# Tuning a minibinder against a VOC domain protein

The target is a VOC domain-containing protein, or possibly one domain of it. Its binding site is a stretch of beta sheet and the surrounding loops, where aromatic and aliphatic side chains mix with polar and charged ones.

Target sequence: MELGAFSVSLTVKDINKSKAFYENLGFQSFGGDPEQHWLIMKNGSCVIGLFQGMFEQNILTFNPGWNQEAENMDWFTDVRDLQKQLKEKGIKILSEADEAGEGPESFTIEDPDGNPILIDQHR

The starting minibinder, 86 residues long: EIRFDIEEPKGRSASFYFDDDGYSIRYKAFKKDGKLYAVLSLILRNGDERAQIAAMKKVEDPEDAARFVERILRSMGLKNFRVEVR

Folding the sequences together gives this model.
Amino acid sequence: MELGAFSVSLTVKDINKSKAFYENLGFQSFGGDPEQHWLIMKNGSCVIGLFQGMFEQNILTFNPGWNQEAENMDWFTDVRDLQKQLKEKGIKILSEADEAGEGPESFTIEDPDGNPILIDQHR
Amino acid sequence: EIRFDIEEPKGRSASFYFDDDGYSIRYKAFKKDGKLYAVLSLILRNGDERAQIAAMKKVEDPEDAARFVERILRSMGLKNFRVEVR
């Protein structure tokens, strides 16, 4: 099972302190605005989002239509098929992709500890 | 003017999707254990590079979800839009 490109959104207490920390790890600002309390940072293909005071849970995200460089793949497993495979494994889907149709769709699951995971197909 | 409609989920999720030359936005809401959650997924472009990030918030009601969405979209610099509860 291939889930596509990965990113993680982290809740932080002090976005400027977190920004400086991840810069020391080789991350660079990509988008967002620390003064608006959110920031996207990249180190190569690694993508993180920093959010101050907006929500309480970190969230993992996968994009089935992208490789790790955020480039469109010619072939990928459709999000609706991923959802069906996970249901067959007994995984509860919190927010379902509409199984009728094609193109962009998403679904949400959680791990055994309640950490949310979004599978979001853009194409 | 771009309109984003927030609806309370009825048995399933409520959602919208918007795609433009600078970014793509997907919103979904769902209920879990009697509580309402809003998920916002964003694709941003910066030159030839792109990144996708998401945010998920437990919201009190559809109005709280609308405020959450509006706050993020405005911080991205999106203009000429409104977020409405239906």

The structures and binding effects here may be plausible, but all are computed and none is measured. Each round edits the template, meaning the best binder so far. Edited residues are always the binder's, and the partners they contact are the target's.

## Round 1: F30W, A51Q, A54Y

Binder F30, on strand 3, rests on target L94, S95 and T108. On strand 5, A51 touches the target's own F30, while A54 meets T61 and hydrogen-bonds to S9 through its backbone.

These edits likely make the binder much looser than the template. No reliable binding pose emerges. All three side chains grow, so crowding is plausible, though none can be singled out.

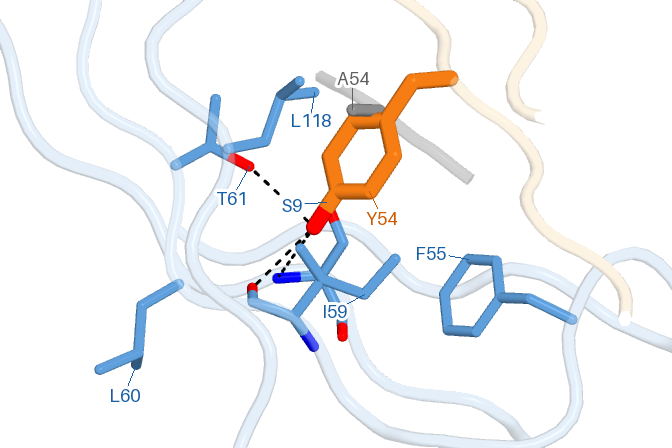
A54Y near target S9, I59 and T61, with the old side chain gray, the new one orange and target residues blue. These views use one predicted model apiece and draw its polar contacts as dashes; a bond that most other predictions lack is treated as absent in the text.

## Round 2: L42I, N46I, R50K, M56I

On strand 4, L42 touches target W38, and N46 lies against target F30, hydrogen-bonding to its backbone. On strand 5, R50 contacts K42, W66, A70 and N72, and M56 meets P116.

As a result of these edits, predicted affinity is gained, and all four enter the template. I42 makes no lasting contact, I46 keeps F30 without the hydrogen bond, K50 gives up only N72, and I56 adds I59. Better nonpolar fit may outweigh the lost hydrogen bonds.

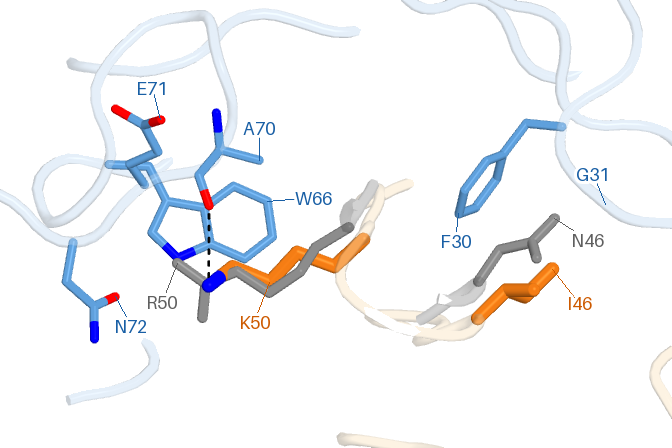
R50K and N46I near target F30, W66, A70 and N72.

## Round 3: R26S, I43V, I72F

R26, on strand 3, lies along target P104 to S106, pairs with D120 and bonds to the Q121 backbone. I43, on strand 4, touches W66 and H122, and the helix residue I72 touches M54 and F55.

Swapping these in is expected to weaken binding. S26 only grazes D120 and V43 loses H122, which probably costs more than F72 earns by reaching F51.

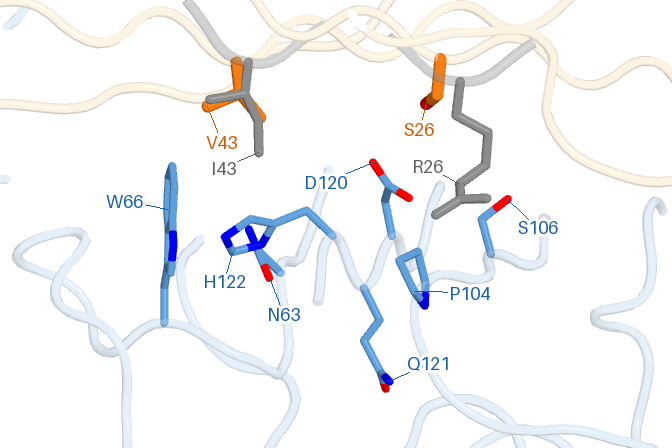
R26S and I43V near target W66, P104, D120 and H122.

## Round 4: L44V, I72F, M76L

L44, on strand 4, sits among target F30, W38 and I40. From the helix, I72 meets M54 and F55, and M76 meets W38 and F51.

The combination likely makes the binder looser than the template. V44 and F72 keep the same partners, while L76 loses F51. Shorter side chains at 44 and 76 may fill this hydrophobic patch less snugly.

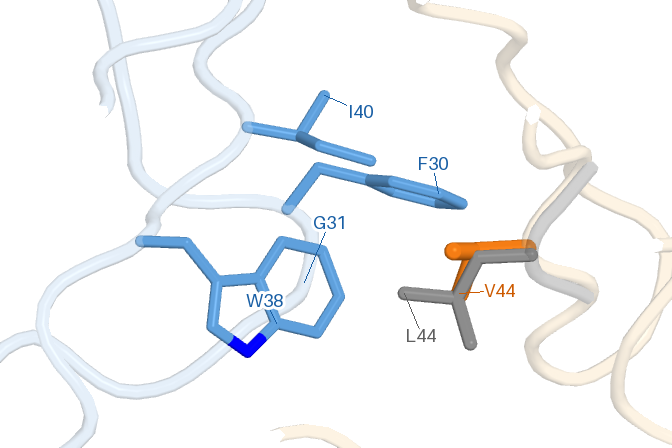
L44V among target F30, G31, W38 and I40.

## Round 5: I43V, V69A, I72F

I43 lies against target W66 and H122, and I72 against M54 and F55. V69, in the helix, has no persistent target partner.

With these edits, a great deal of predicted affinity is lost. Yet V43 keeps both partners, F72 adds F51 and A69 stays off the target, so these contacts do not explain the drop. Alanine might weaken the helix's packing within the binder.

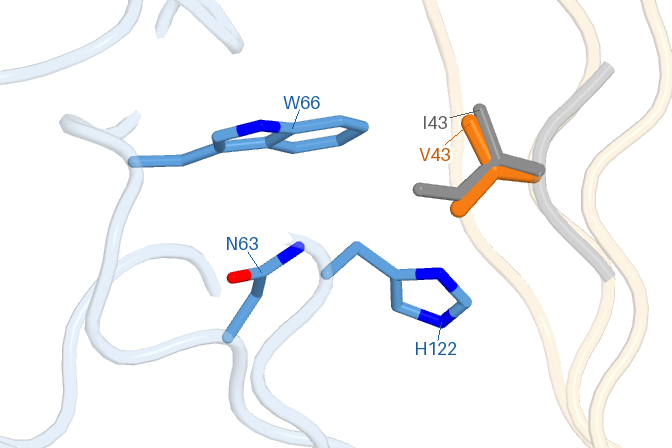
I43V beside target N63, W66 and H122.

## Round 6: Y17T, K32H, F68Y

Y17, on strand 2, touches target P104 and H122. K32, on strand 3, forms a salt bridge with E110, and F68, in the helix, leans on F55.

Swapping in this trio is predicted to leave a stronger binder, and it becomes the template. T17 leaves the interface, H32 settles against K92 and L94, and Y68 keeps F55. Elsewhere, binder R12 gains packing against target E96 and binder K28 a hydrogen bond to S106, while binder R26 loses its bridge to D120. Strand 3 may be better seated, but no single edit can take the credit.

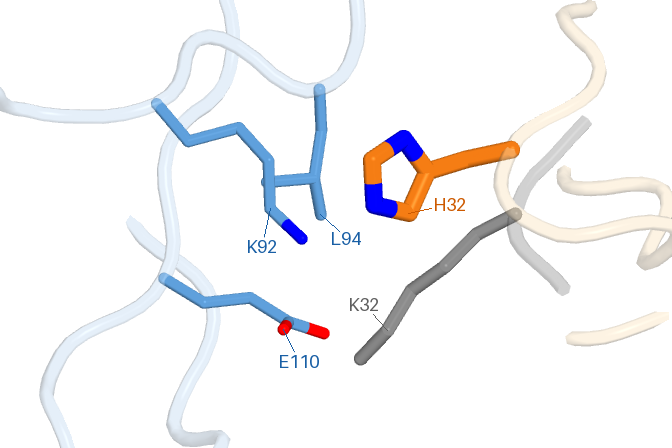
K32H with target K92, L94 and E110.

## Round 7: I46L, E49W, I53T, R71S

I46 and E49 both touch target F30, and E49 pairs with K42. I53, on strand 5, sits against I40 and F51, while the helix residue R71 contacts M54 and the G53 backbone.

These edits likely make the binder far looser than the template. It cannot be placed with confidence. Removing a salt bridge and putting a hydroxyl on a hydrophobic patch are both plausible causes.

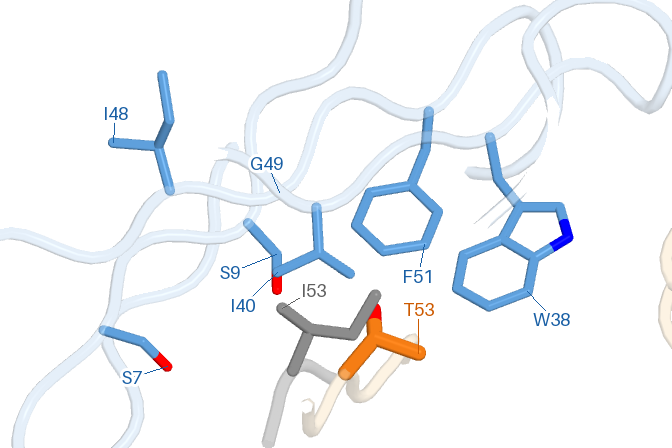
I53T near target S9, W38, I40 and F51.

## Round 8: S41D, A54P, A55L

S41, on strand 4, hydrogen-bonds to target D120. A54 touches I59 and bonds to S9 through its backbone, and A55 meets F55.

As a result of the edits, much of the computed affinity is lost. L55 adds F51, but D41 sets a negative charge beside D120, and P54, having no amide hydrogen, loses the S9 bond. Either could account for the drop.

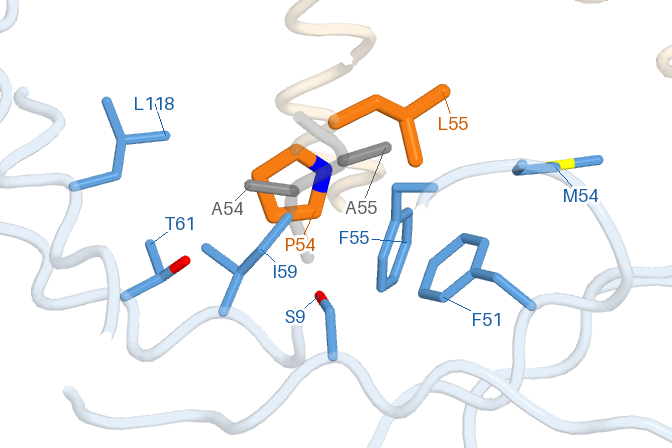
A54P and A55L near target S9, F51, F55 and T61.

## Round 9: R12N, K28Q, A54L

R12, in a loop, forms a salt bridge with target E96. K28, on strand 3, forms another with E105 and hydrogen-bonds to S106. A54 contacts S9 and I59.

Swapping these in is expected to leave a much weaker binder. The model finds no convincing pose. Both positive charges are gone, and leucine may be too large for position 54.

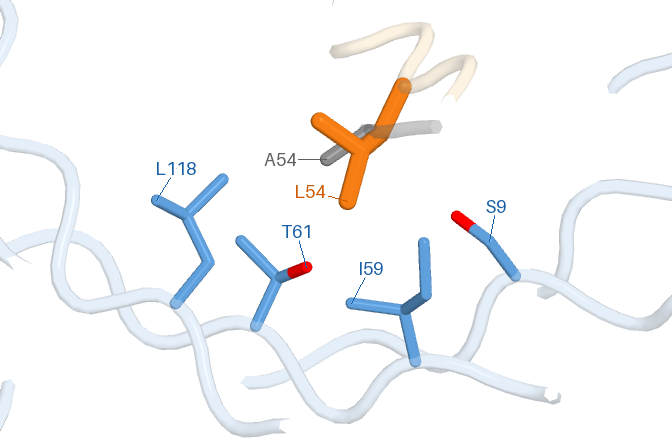
A54L among target S9, I59, T61 and L118.

## Round 10: I46N, K50L, I56F

I46 touches target F30, and I56 touches I59 and P116. K50 lies on W66 and A70, with hydrogen bonds to K42 and the A70 backbone.

This set likely makes the binder much looser than the template. N46 recovers its original hydrogen bond and F56 spreads onto Q57 and T108, but L50 retains only W66. Lost bonds at 50 may dominate, or the ring at 56 may crowd the sheet.

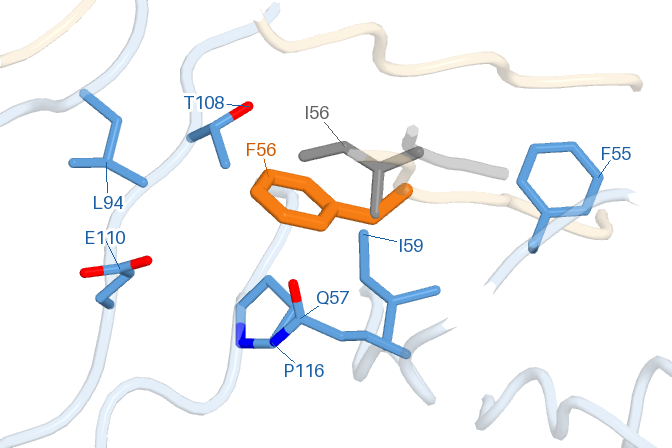
I56F near target Q57, I59, T108 and P116.

## Round 11: E49L, A51L, A54E

All three sit on strand 5. E49 contacts target F30 and K42, A51 contacts F30 and I40, and A54 contacts S9 and I59.

With these edits, predicted affinity falls steeply. There is no trustworthy pose to inspect. Leucine cannot replace the salt bridge to K42, and both alanine sites may lack room for longer side chains.

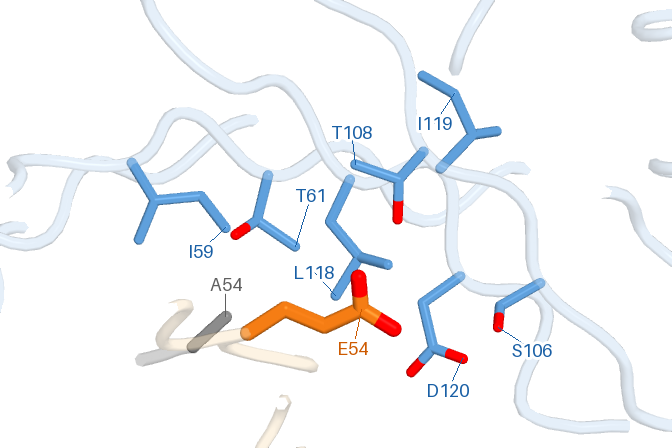
A54E, overlaid on the template's pose, near target I59, T61, L118 and D120.

## Round 12: V39M, L44T, I56T

V39, on strand 4, touches target L118. L44 covers target F30, G31, W38 and I40, and I56 covers I59 and P116.

Swapping these in is predicted to weaken binding greatly. M39 keeps L118, but T44 merely brushes its patch and T56 loses P116. Threonine is probably too short and polar for these greasy surfaces.

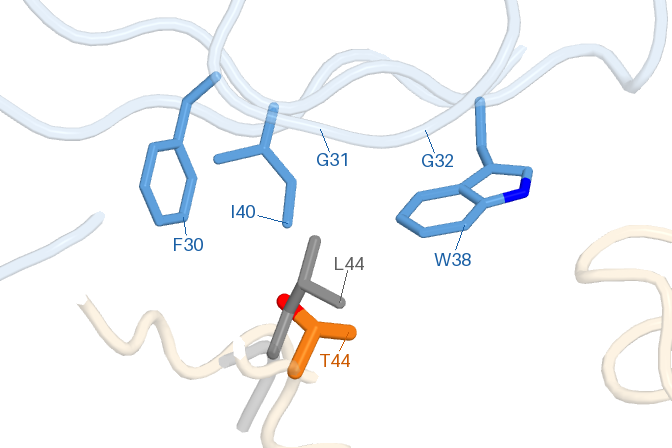
L44T with target F30, G31, W38 and I40.

## Round 13: K50V, A51Y, I53L

K50 engages target K42, W66 and A70. A51 and I53 share target I40, and also touch F30 and F51 respectively.

The edits likely make the binder far looser than the template, and its placement becomes uncertain. Valine lacks lysine's reach and amino group, while tyrosine may wedge strand 5 away from the target.

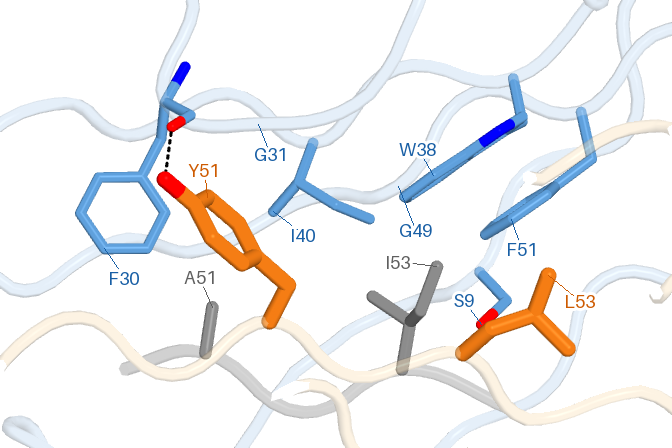
I53L and A51Y near target F30, W38, I40 and F51.

## Round 14: K28R, K50R, I72F, M76L

K28 contacts target E105 and S106, and K50 contacts K42, W66 and A70. In the helix, I72 rests on M54 and M76 on W38.

As a result of these edits, modelled affinity is lost. R28 adds a bond to the E96 backbone, R50 regains N72, F72 adds F51 and L76 keeps W38. The cost may lie elsewhere, since binder L44 comes off target W38 and binder Y68 off F55.

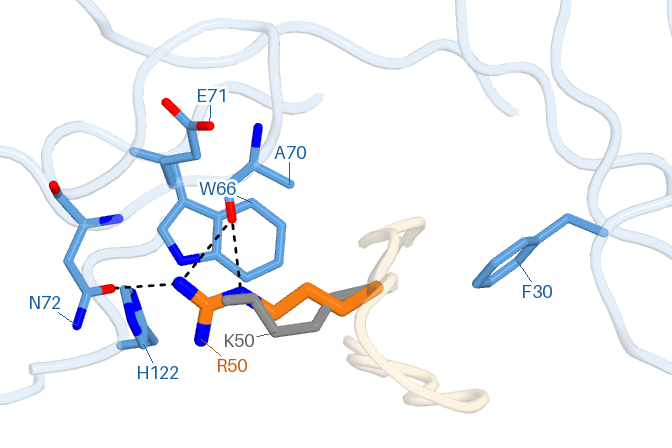
K50R beside target W66, A70 and N72.

## Round 15: R12S, K31R, I72H

R12 pairs with target E96, K31 on strand 3 just grazes L94, and I72 touches M54.

Swapping these in is expected to leave a weaker binder. S12 lets go of E96, R31 remains marginal, and H72 adds F51 as binder Y68 loses F55. The missing salt bridge or a polar ring among hydrophobic neighbours could be responsible.

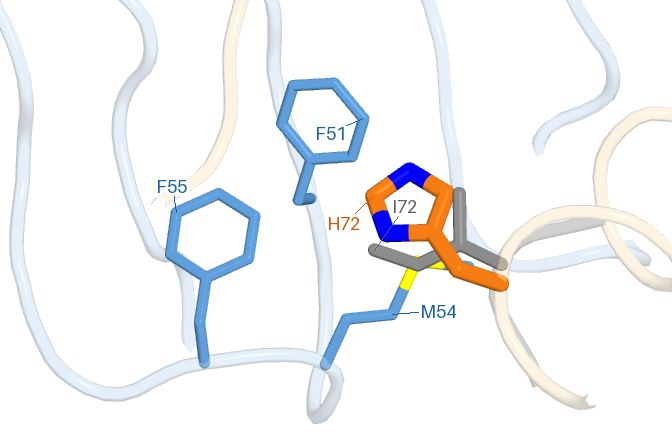
I72H with target F51, M54 and F55.

## Round 16: F30T, K50E, A54P, I56R

Binder F30 covers target L94, S95 and T108. K50 contacts K42, W66 and A70, A54 contacts S9 and I59, and I56 contacts I59 and P116.

Together the edits likely make the binder much looser than the template. No dependable complex is modelled. Losing an aromatic ring, reversing a charge, removing a backbone donor and charging a hydrophobic site could each contribute.

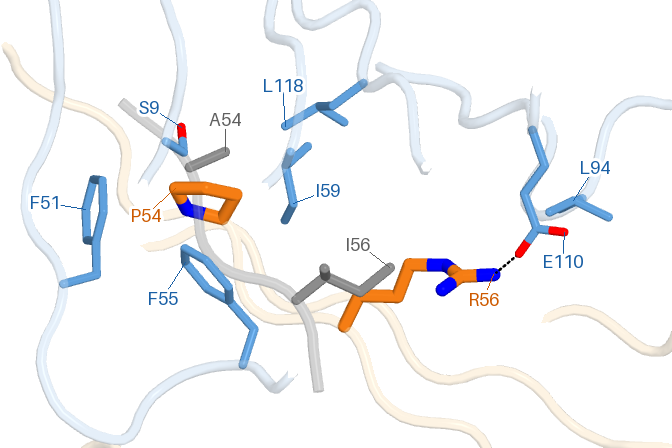
A54P and I56R near target S9, I59, L94 and E110.

## Round 17: S41D, Y68Q, R71I

S41 hydrogen-bonds to target D120. On the helix, Y68 touches F55, and R71 contacts M54 and the G53 backbone.

With these edits, predicted affinity drops sharply. Q68 and I71 both disengage. D41 touches L118 and bonds to H122, but again sits beside D120, so repulsion probably compounds the loss of helix contacts.

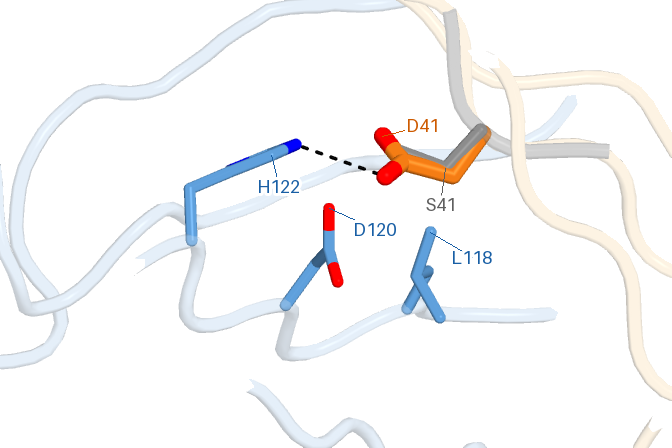
S41D beside target L118, D120 and H122.

## Round 18: K50R, A51S, Q52L

K50 contacts target K42, W66 and A70, and A51 touches target F30 and I40. Q52 lies against T61, N63 and W66, hydrogen-bonding to N63 and D120 and, through its backbone, to S7.

Swapping these in is predicted to leave a far weaker binder, with no well-defined pose. Arginine at 50 docks in other designs, so suspicion falls on the lost glutamine bonds or the hydroxyl at 51.

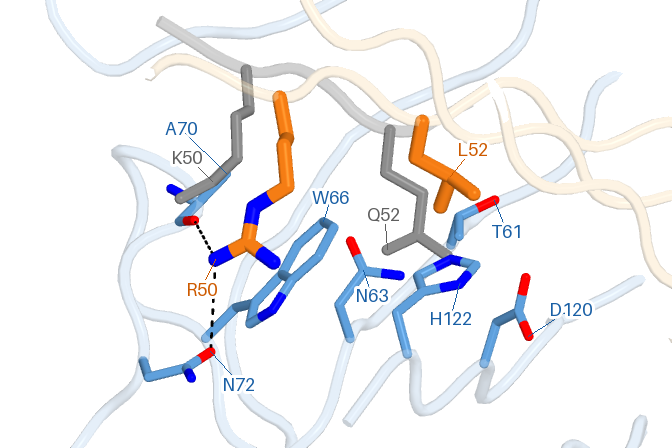
Q52L and K50R near target N63, W66, A70 and D120.

## The resulting design and what the target wants

The best design is that of round 6, which carries L42I, N46I, R50K and M56I together with Y17T, K32H and F68Y. It is predicted to bind far better than the start, with a confidently modelled interface.

Final sequence: EIRFDIEEPKGRSASFTFDDDGYSIRYKAFKHDGKLYAVLSIILRIGDEKAQIAAIKKVEDPEDAARYVERILRSMGLKNFRVEVR

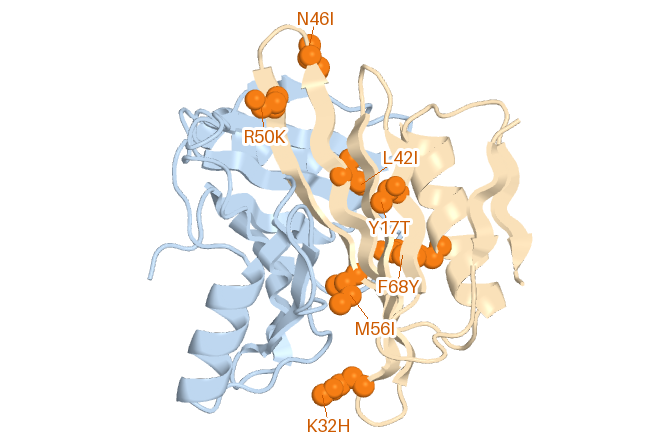
The final complex, with the target pale blue, the binder pale orange and side chains that differ from the start as orange spheres.

Because edits always come in groups, preferences at single positions are inferences. The predictions favor an interface built around binder strand 5, whose backbone bonds to target K42, S7 and S9. Along it, they favor glutamate at 49, a long basic side chain at 50, alanine at 51 and 54, glutamine at 52, and isoleucine at 53 and 56.

On strand 4, they favor aliphatic side chains at 43, 44 and 46 against the target's aromatic rings, and a neutral serine at 41 facing target D120. Around this centre, binder R12 and K28 complement target E96 and E105, binder F30 and H32 cover target L94, and the helix lays Y68, R71, I72 and M76 across target M54, F55 and W38.

The predictions disfavor designs with larger residues at binder 51 or 54, proline at 54, aspartate at 41, polar residues at 44, 53 or 56, or a ring at 72. Extra contacts alone are a poor guide: the modelled gains come with the backbone bonds of strand 5 intact and the hydrophobic patches still covered.